The starting design was a 93-residue helical minibinder aimed at small ribosomal subunit protein bS20 from Calditrichota. All structures and binding outcomes described here were computed, not measured.

Target sequence: MAHHQSALKRIRTSEKKRQVNRQNKSKLHTLTKAVRIAESKEDGQNALNRIIPFLDKLASNNVIHKNKASNQKSRLTKHVNQLS

Starting binder sequence: SKELRKLADKLRDFFEKFRRAEPEAGAILEPYVNKLIDSLRKGDLKAIRKDVFEVRRQLRKAKDVDEELRKQFLKILFQIEFAVDEIEDDAND

A model of the two together, with the target as the first chain:
């Protein structure tokens, strides 16, 4: 059992990092869903405008690899371009 | 993969309910849904993307589908695409 103060601090820091990662994954999932379920180009573009800066932020902060961000932007842009 | 097979089962189970509630749209969509289920079970990522696009296109054309069922259908299609994206990205890491 971690009883030392430095060990307790490491446990609290690790829990905070896990919660932030869950929040990022949840937001990424929600913003991606908004693009994928859009039924008009206008709604799709609005959703795309919201997720692109978030993907860029995650890549800039090394939360995701920049190739993952670039691939996802490409996939979602292609999806929106195919809407009417 | 195990996740893609679970999604195939989820889509099949949902579509059986959809077909009973929406017989006309269900009859039109059935061959496209069956093709998507097959590609999911084979794990053919390129085929899955093509088959999802076609199912979504046919669903968009279907008029008078119950809005809640339409939303659930679209959600499952999104879940499939999200899984394919993750698998492709993990293969590149």
């Amino acid at each position: 059992m971690a009883h030392h103060q430095s060990a307790l601090k490491r446990i609290r820091t690790s829990e905070k990092k896990r919660q932030v990662n869950r929040q990022n994954k949840s937001k990424l999932h929600t913003l991606t869903k908004a693009v994928r379920i859009a039924e008009s180009k206008e709604d799709g573009q609005n959703a795309l405008n919201r997720i692109i800066p978030f993907l860029d932020k995650l890549a800039s902060n090394n939360v995701i690899h920049k190739n993952k961000a670039s691939n996802q932007k490409s996939r979602l842009t292609k999806h929106v371009n195919q809407l009417s | 993969s195990k996740e893609l097979r679970k999604l195939a089962d989820k889509l099949r189970d949902f579509f059986e309910k959809f077909r009973r509630a929406e017989p006309e749209a269900g009859a039109i969509l059935e061959p496209y849904v069956n093709k998507l289920i097959d590609s999911l079970r084979k794990g053919d990522l390129k085929a899955i993307r093509k088959d999802v696009f076609e199912v979504r296109r046919q669903l968009r054309k279907a008029k008078d589908v119950d809005e809640e069922l339409r939303k659930q259908f679209l959600k499952i299609l999104f879940q499939i695409e999200f899984a394919v994206d993750e698998i492709e990205d993990d293969a590149n890491d």

The binder sat on the target through its third and fourth helices. On helix 3, Phe53 lay against target Gln82 and Arg56 against target His79, while Arg49 was near the like charges of target Arg36 and Arg75. On helix 4, Phe78 and Phe82 covered target His29 and Thr32, with Phe78 also reaching target Lys33 and Arg36. The acidic residues Glu81, Asp85, Glu86, Glu88 and Asp89 formed salt bridges among target Arg36, Lys68 and Arg75.

The predicted effect of Arg56Trp/Glu81Tyr on affinity was strongly detrimental. The variant could not be placed reliably on the target. Arg56 had rested on target His79 and Glu81 had paired with target Arg36, so added bulk or the missing acid could have been responsible.

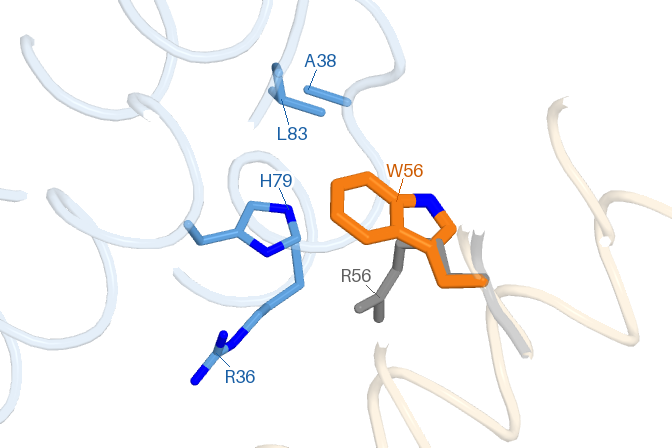
Arg56Trp overlaid on the earlier pose near target Arg36, His79 and Leu83, with the old side chain gray, the new one orange and target residues blue. Each close-up shows one of several predicted models, with close polar atoms joined by dashes; the text counts only contacts that most of the models share.

Carrying Glu54Asn/Asp85Glu, the binder was predicted to bind far worse than the running best. No dependable pose emerged. Glu54 had no steady target contact, whereas Asp85 engaged target Arg36, Gln72 and Arg75. Glutamate keeps the charge but reaches farther, suggesting that length mattered at position 85.

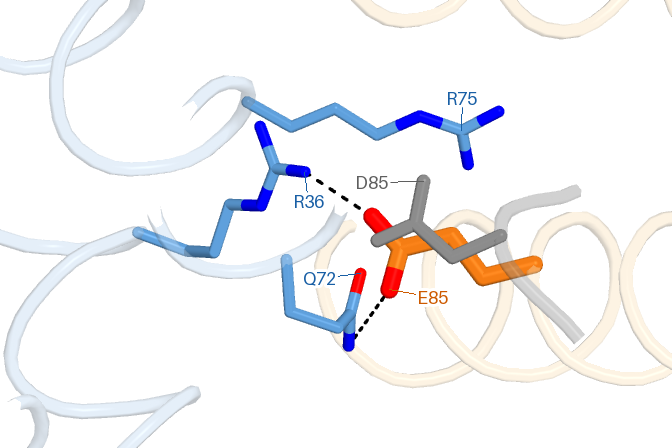
Asp85Glu with target Arg36, Gln72 and Arg75.

The modelled effect of Arg56Leu/Phe82Thr on binding was strongly negative, and the binder's placement became uncertain. Threonine probably could not cover target His29 and Thr32 as the phenyl ring had, though the arginine beside target His79 was also gone.

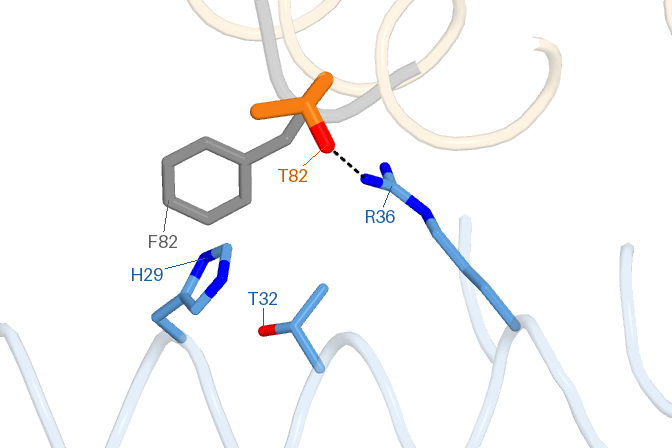
Phe82Thr with target His29, Thr32 and Arg36.

For the Phe78Leu/Glu81Asp variant, the predicted verdict was an improved binder, and it became the running best. Leu78 kept target Lys33 and Arg36 but gave up His29 and Thr32, while Asp81 preserved the salt bridge to target Arg36. Binder Phe53 gained target His79 and Leu83, and Arg60 reached target Glu39, although Arg56 slipped away from target His79. The shorter side chains may have let helix 3 settle differently, but neither was tested alone.

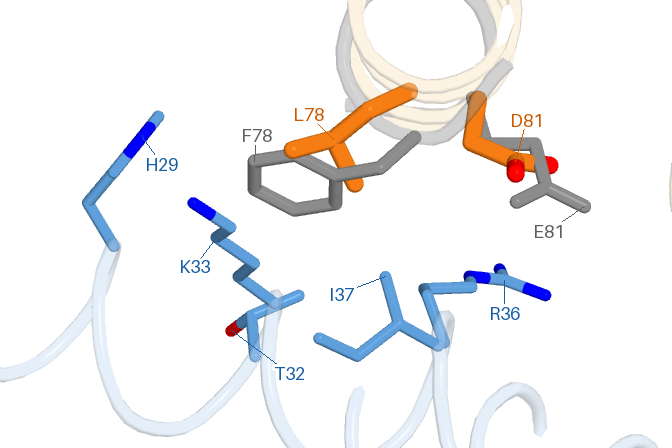
Phe78Leu/Glu81Asp with target His29, Thr32, Lys33, Arg36 and Ile37.

The expected effect of Phe53Ile/Glu88Arg/Asp89Gln on affinity was severely detrimental, with no trustworthy pose. The substitutions removed the ring lying on target His79, Gln82 and Leu83, along with acids paired with target Lys68 and Arg75. Arg88 would also have brought a like charge toward that arginine.

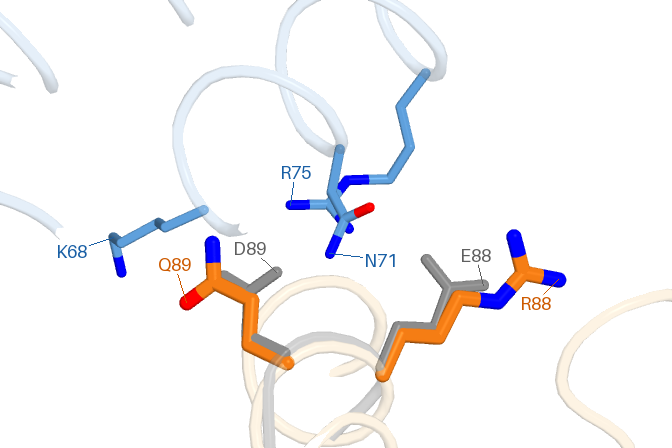
Glu88Arg/Asp89Gln overlaid on the earlier pose near target Lys68, Asn71 and Arg75.

With Arg56Gln/Leu78Asp/Glu88Val, the binder was expected to bind much worse than the running best. Its position was unresolved. Arg56 had only grazed the target, so likelier causes were losing the nonpolar contact of Leu78 with target Lys33 and Arg36, or the salt bridge from Glu88 to target Arg75.

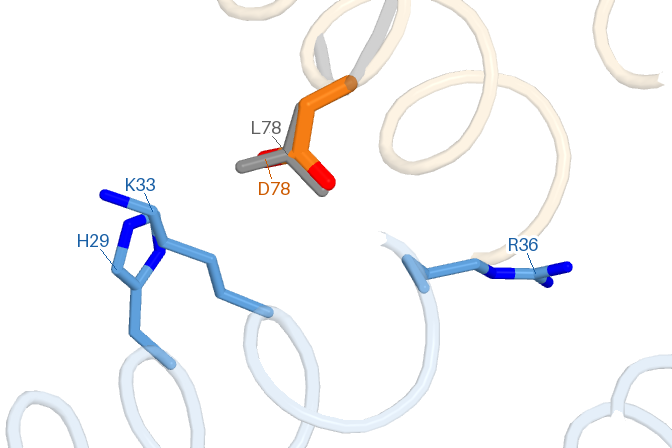
Leu78Asp overlaid on the earlier pose near target His29, Lys33 and Arg36.

The computed effect of Asp89Gln/Asn92Ser on binding was sharply negative. Gln89 still touched target Lys68 and hydrogen-bonded to target Gln72, and Ser92 turned a marginal contact with target Asn71 into a hydrogen bond. However, the salt bridges from position 89 to target Lys68 and Arg75 disappeared, as did that from Asp81 to target Arg36. Neutral hydrogen bonds apparently could not replace charge pairing here.

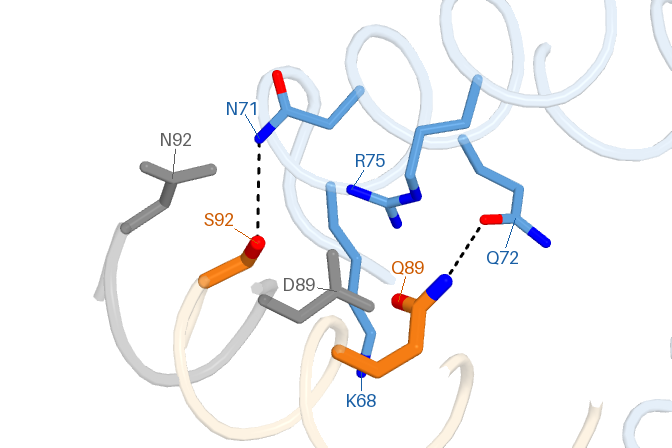
Asp89Gln/Asn92Ser with target Lys68, Asn71, Gln72 and Arg75.

The Phe82Trp/Asp85Arg variant was predicted to be a badly impaired binder and found no reliable pose. Arginine put a positive charge where Asp85 had bridged target Arg36 and Arg75, and tryptophan may have crowded target His29 and Thr32.

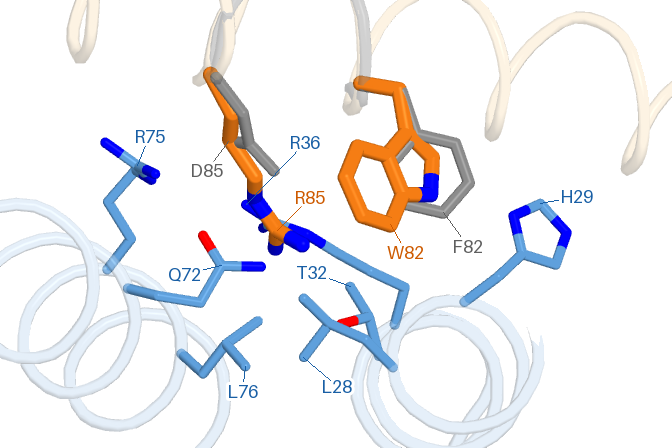
Phe82Trp/Asp85Arg overlaid on the earlier pose near target His29, Thr32, Arg36 and Arg75.

The predicted effect of Asp85Leu/Glu88Ile on affinity was heavily detrimental. The complex could not be modelled with confidence. Both acids had paired with target Arg75, and Asp85 also with target Arg36. Hydrocarbon side chains would leave those charges without these partners.

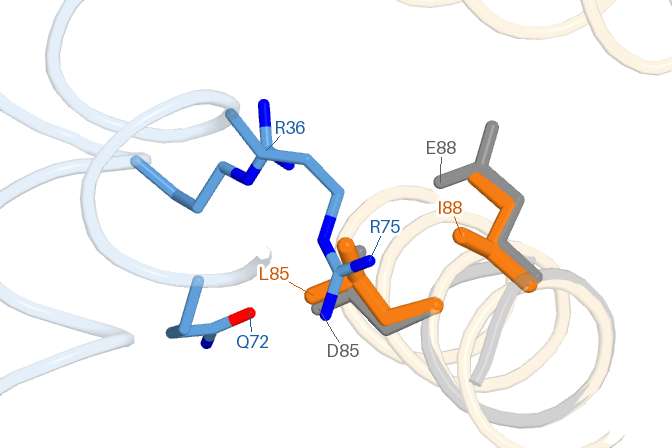
Asp85Leu/Glu88Ile overlaid on the earlier pose near target Arg36, Gln72 and Arg75.

Carrying Phe53Lys/Phe82Glu, the binder was computed to bind far worse than the running best. Lys53 stayed on target His79 and hydrogen-bonded to target Gln82, but lost target Leu83. Glu82 traded packing against target His29 and Thr32 for a hydrogen bond to that histidine. Broad ring surfaces seemed more valuable here than polar bonds.

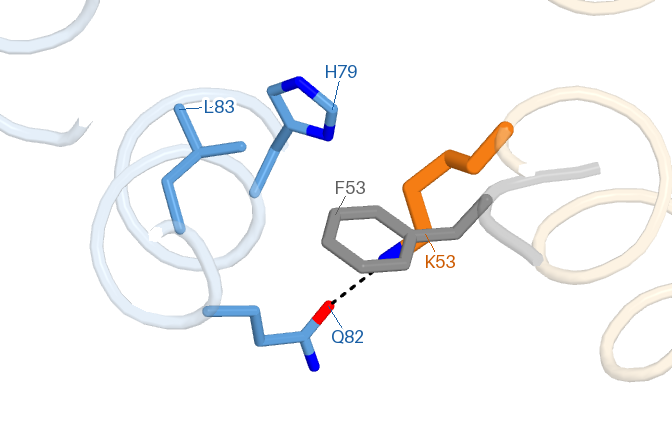
Phe53Lys with target His79, Gln82 and Leu83.

The modelled effect of Arg49Tyr/Arg70Tyr/Asp81Glu on binding was positive, making this the running best. Tyr49 lay against target Arg75, replacing a like charge near target Arg36 and Arg75. Tyr70 only brushed target Glu39, and Glu81 kept the salt bridge to target Arg36. The pose shifted: Phe53 exchanged target His79 and Leu83 for target Lys78, while Arg56 regained target His79 and hydrogen-bonded to the backbone of target Arg36. Reduced repulsion may have helped, but no single substitution could be credited.

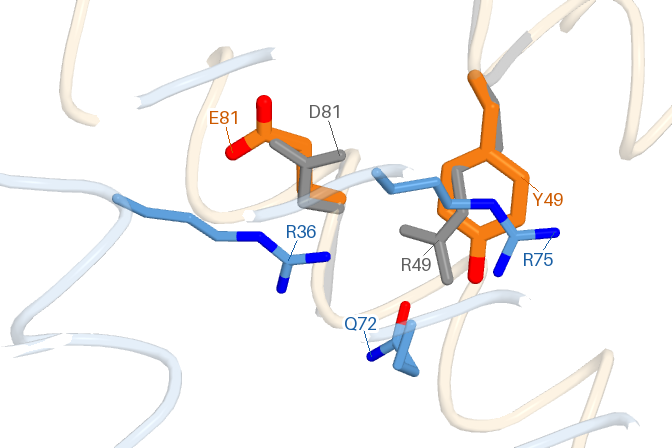
Arg49Tyr/Asp81Glu near target Arg36, Gln72 and Arg75, with the old binder overlaid on the new pose.

For Tyr49Arg/Phe82Asp/Asn92Asp, the computed verdict was a greatly impaired binder. Asp82 formed a salt bridge with target Arg36, and Asp92 swapped a backbone hydrogen bond to target His65 for a salt bridge with target Lys68. These apparently did not offset losing the ring over target His29, Thr32 and Lys33, together with the returning like charge at position 49.

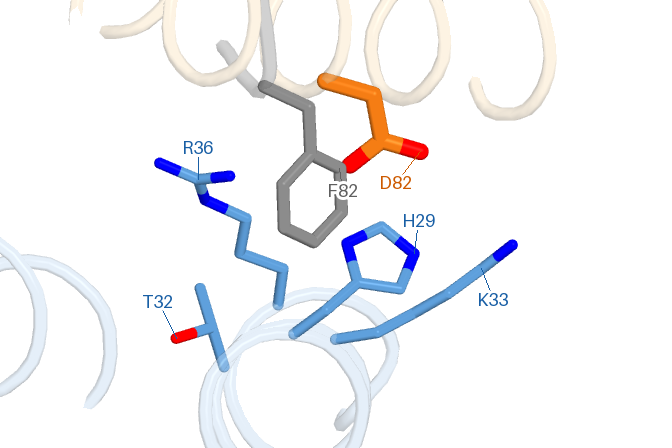
Phe82Asp with target His29, Thr32, Lys33 and Arg36.

From Tyr49Arg/Lys75Val/Leu78Phe, essentially no effect on affinity was expected, and the running best was retained. In a shifted pose, Val75 made a new contact with target Lys33, Phe78 spread back over target His29 and Thr32, and Asp85 paired with target Arg75. Arg49 again faced like charges, and Arg56 lost its hydrogen bond to the target backbone. Gains and losses may have cancelled, so neither Tyr49 nor Leu78 appeared indispensable.

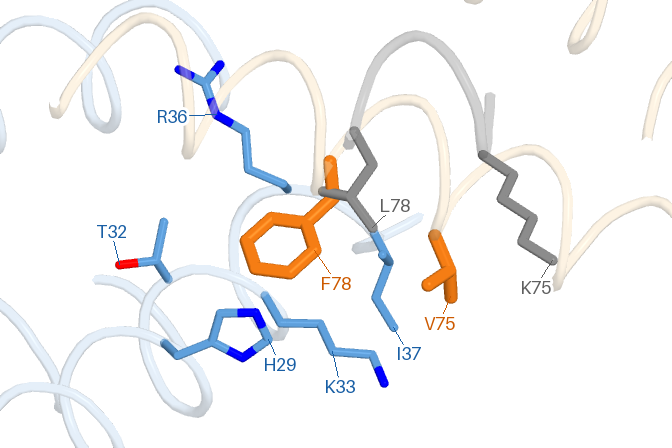
Lys75Val/Leu78Phe with target His29, Thr32, Lys33, Arg36 and Ile37.

With Phe53Glu/Tyr70Glu/Phe82Gln, the binder was predicted to bind much worse than the running best. Glu53 left target Lys78 and Gln82 to hydrogen-bond with target His79, and Glu70 had no steady partner. Binder Gln82 hydrogen-bonded to target His29 but no longer covered target Thr32 or Lys33. Polar side chains again seemed poor replacements for the rings.

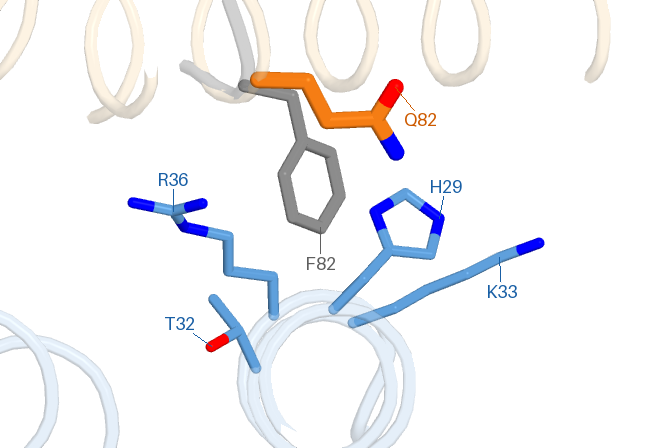
Phe82Gln with target His29, Thr32, Lys33 and Arg36.

The expected effect of Arg60Gln/Glu81Lys on binding was strongly negative, leaving no credible pose. Arg60 had hydrogen-bonded to target Gln82. Lys81 reversed the charge beside target Arg36, plausibly turning attraction into repulsion.

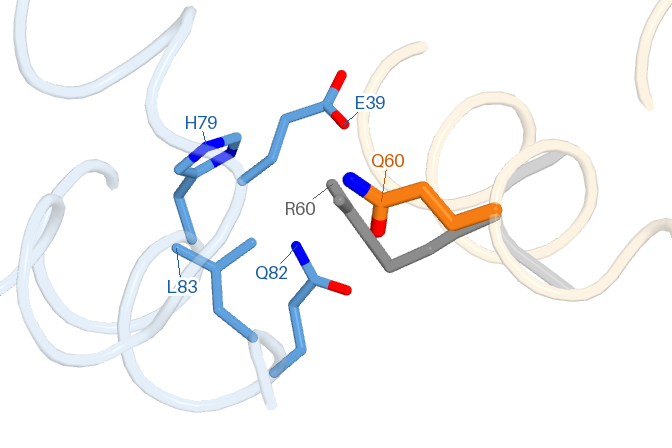
Arg60Gln overlaid on the earlier pose near target Glu39, His79, Gln82 and Leu83.

The Arg60Ser/Phe82His variant was modelled as an impaired binder. The pose moved, and Ser60 touched target Glu39 instead of hydrogen-bonding to target Gln82. His82 left target His29, Thr32 and Lys33 and only skimmed target Arg36, suggesting that a smaller, more polar ring was insufficient.

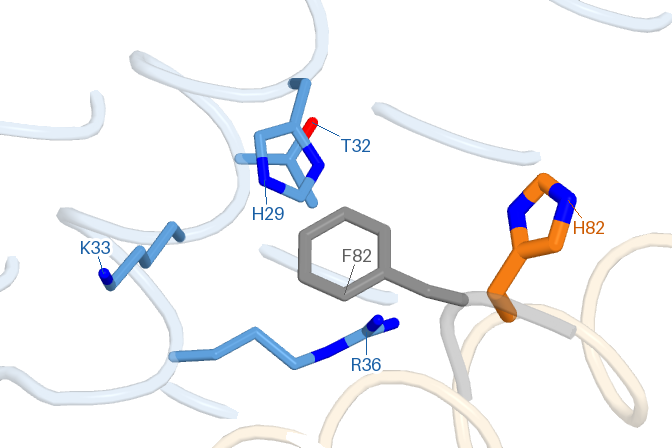
Phe82His with target His29, Thr32, Lys33 and Arg36.

The predicted effect of Arg60Ile/Glu88Met on affinity was detrimental. Ile60 rested against target Glu39, giving up the hydrogen bond to target Gln82, and Met88 kept only a faint contact with target Arg75 in place of a salt bridge. New nonpolar contacts apparently did not compensate.

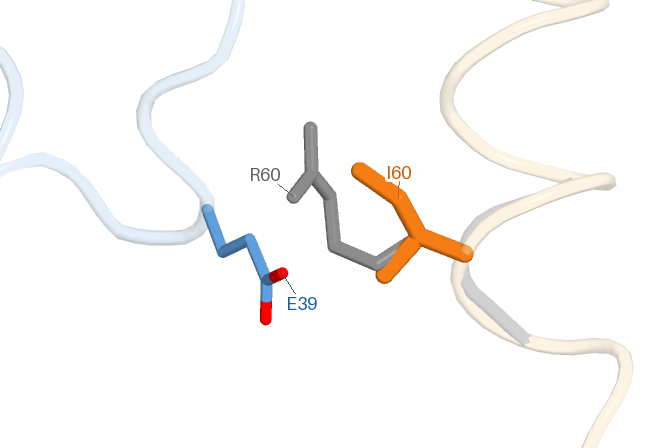
Arg60Ile near target Glu39, with the old binder overlaid on the new pose.

Carrying Tyr70Glu/Glu81Leu/Glu86Gln, the binder was expected to bind far worse than the running best. It could not be positioned reliably. Tyr70 and Glu86 had only marginal contacts, with target Glu39 and Lys25 respectively, which made the missing salt bridge from Glu81 to target Arg36 the likeliest cause.

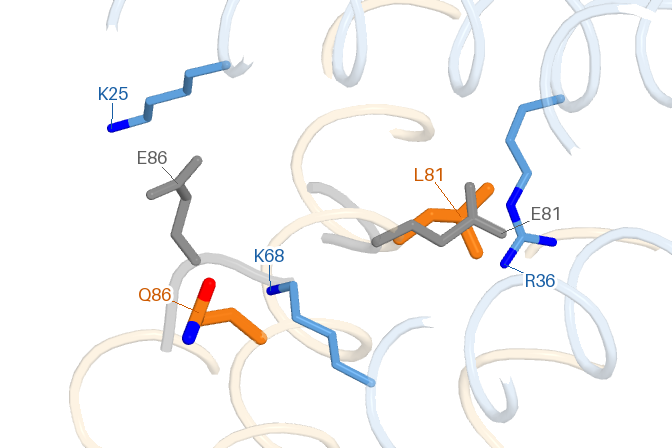
Glu81Leu/Glu86Gln overlaid with target Lys25, Arg36 and Lys68.

The computed effect of Arg60Gln/Leu74His on binding was sharply negative, with no settled pose. Arg60 had hydrogen-bonded to target Gln82, while Leu74 just brushed target Glu39. These modest contacts did not explain so large a loss.

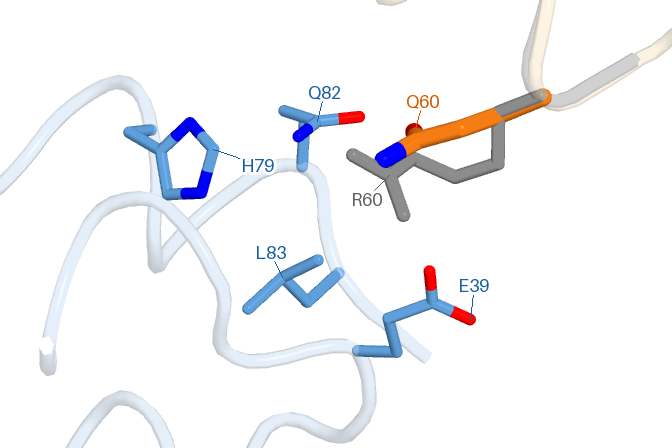
Arg60Gln overlaid on the earlier pose near target Glu39, His79, Gln82 and Leu83.

The best design overall was the Arg49Tyr/Arg70Tyr/Asp81Glu variant. Because position 81 had returned to glutamate, it differed from the start by Arg49Tyr/Arg70Tyr/Phe78Leu. It was predicted to bind far better than the starting design, with a confidently modelled interface.

Final binder sequence: SKELRKLADKLRDFFEKFRRAEPEAGAILEPYVNKLIDSLRKGDLKAIYKDVFEVRRQLRKAKDVDEELYKQFLKILLQIEFAVDEIEDDAND

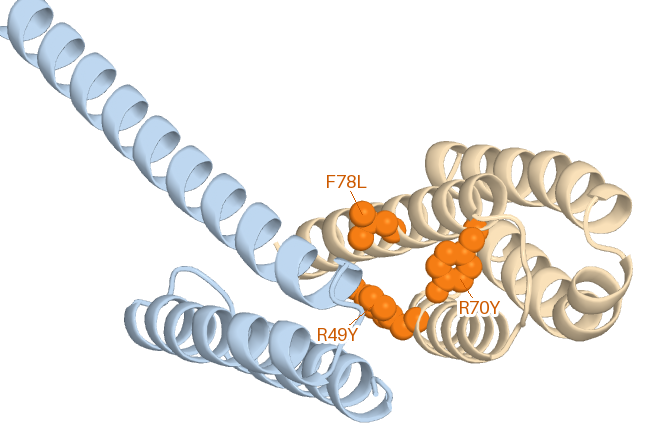
The final complex, with the target pale blue, the binder pale orange and side chains that differ from the start as orange spheres.

The predictions favored acids along helix 4 facing the target's positive charges: Glu or Asp at 81 and Asp at 85 for target Arg36, Glu88 for target Arg75, and Asp89 for target Lys68. They also favored nonpolar cover, with Phe82 over target His29, Thr32 and Lys33, Leu or Phe at 78 against target Lys33 and Arg36, and Phe53 against target Lys78 and Gln82. On helix 3, they supported keeping Arg56 by target His79 and the Arg36 backbone, keeping Arg60 by target Gln82, and, more tentatively, placing Tyr49 on target Arg75.

Since substitutions always came in groups, these preferences were inferences. The changes to avoid for predicted binding were neutralizing or reversing those acids, lengthening Asp85, putting a charge at 78, and replacing Phe53 or Phe82, even where the replacement gained a hydrogen bond or salt bridge.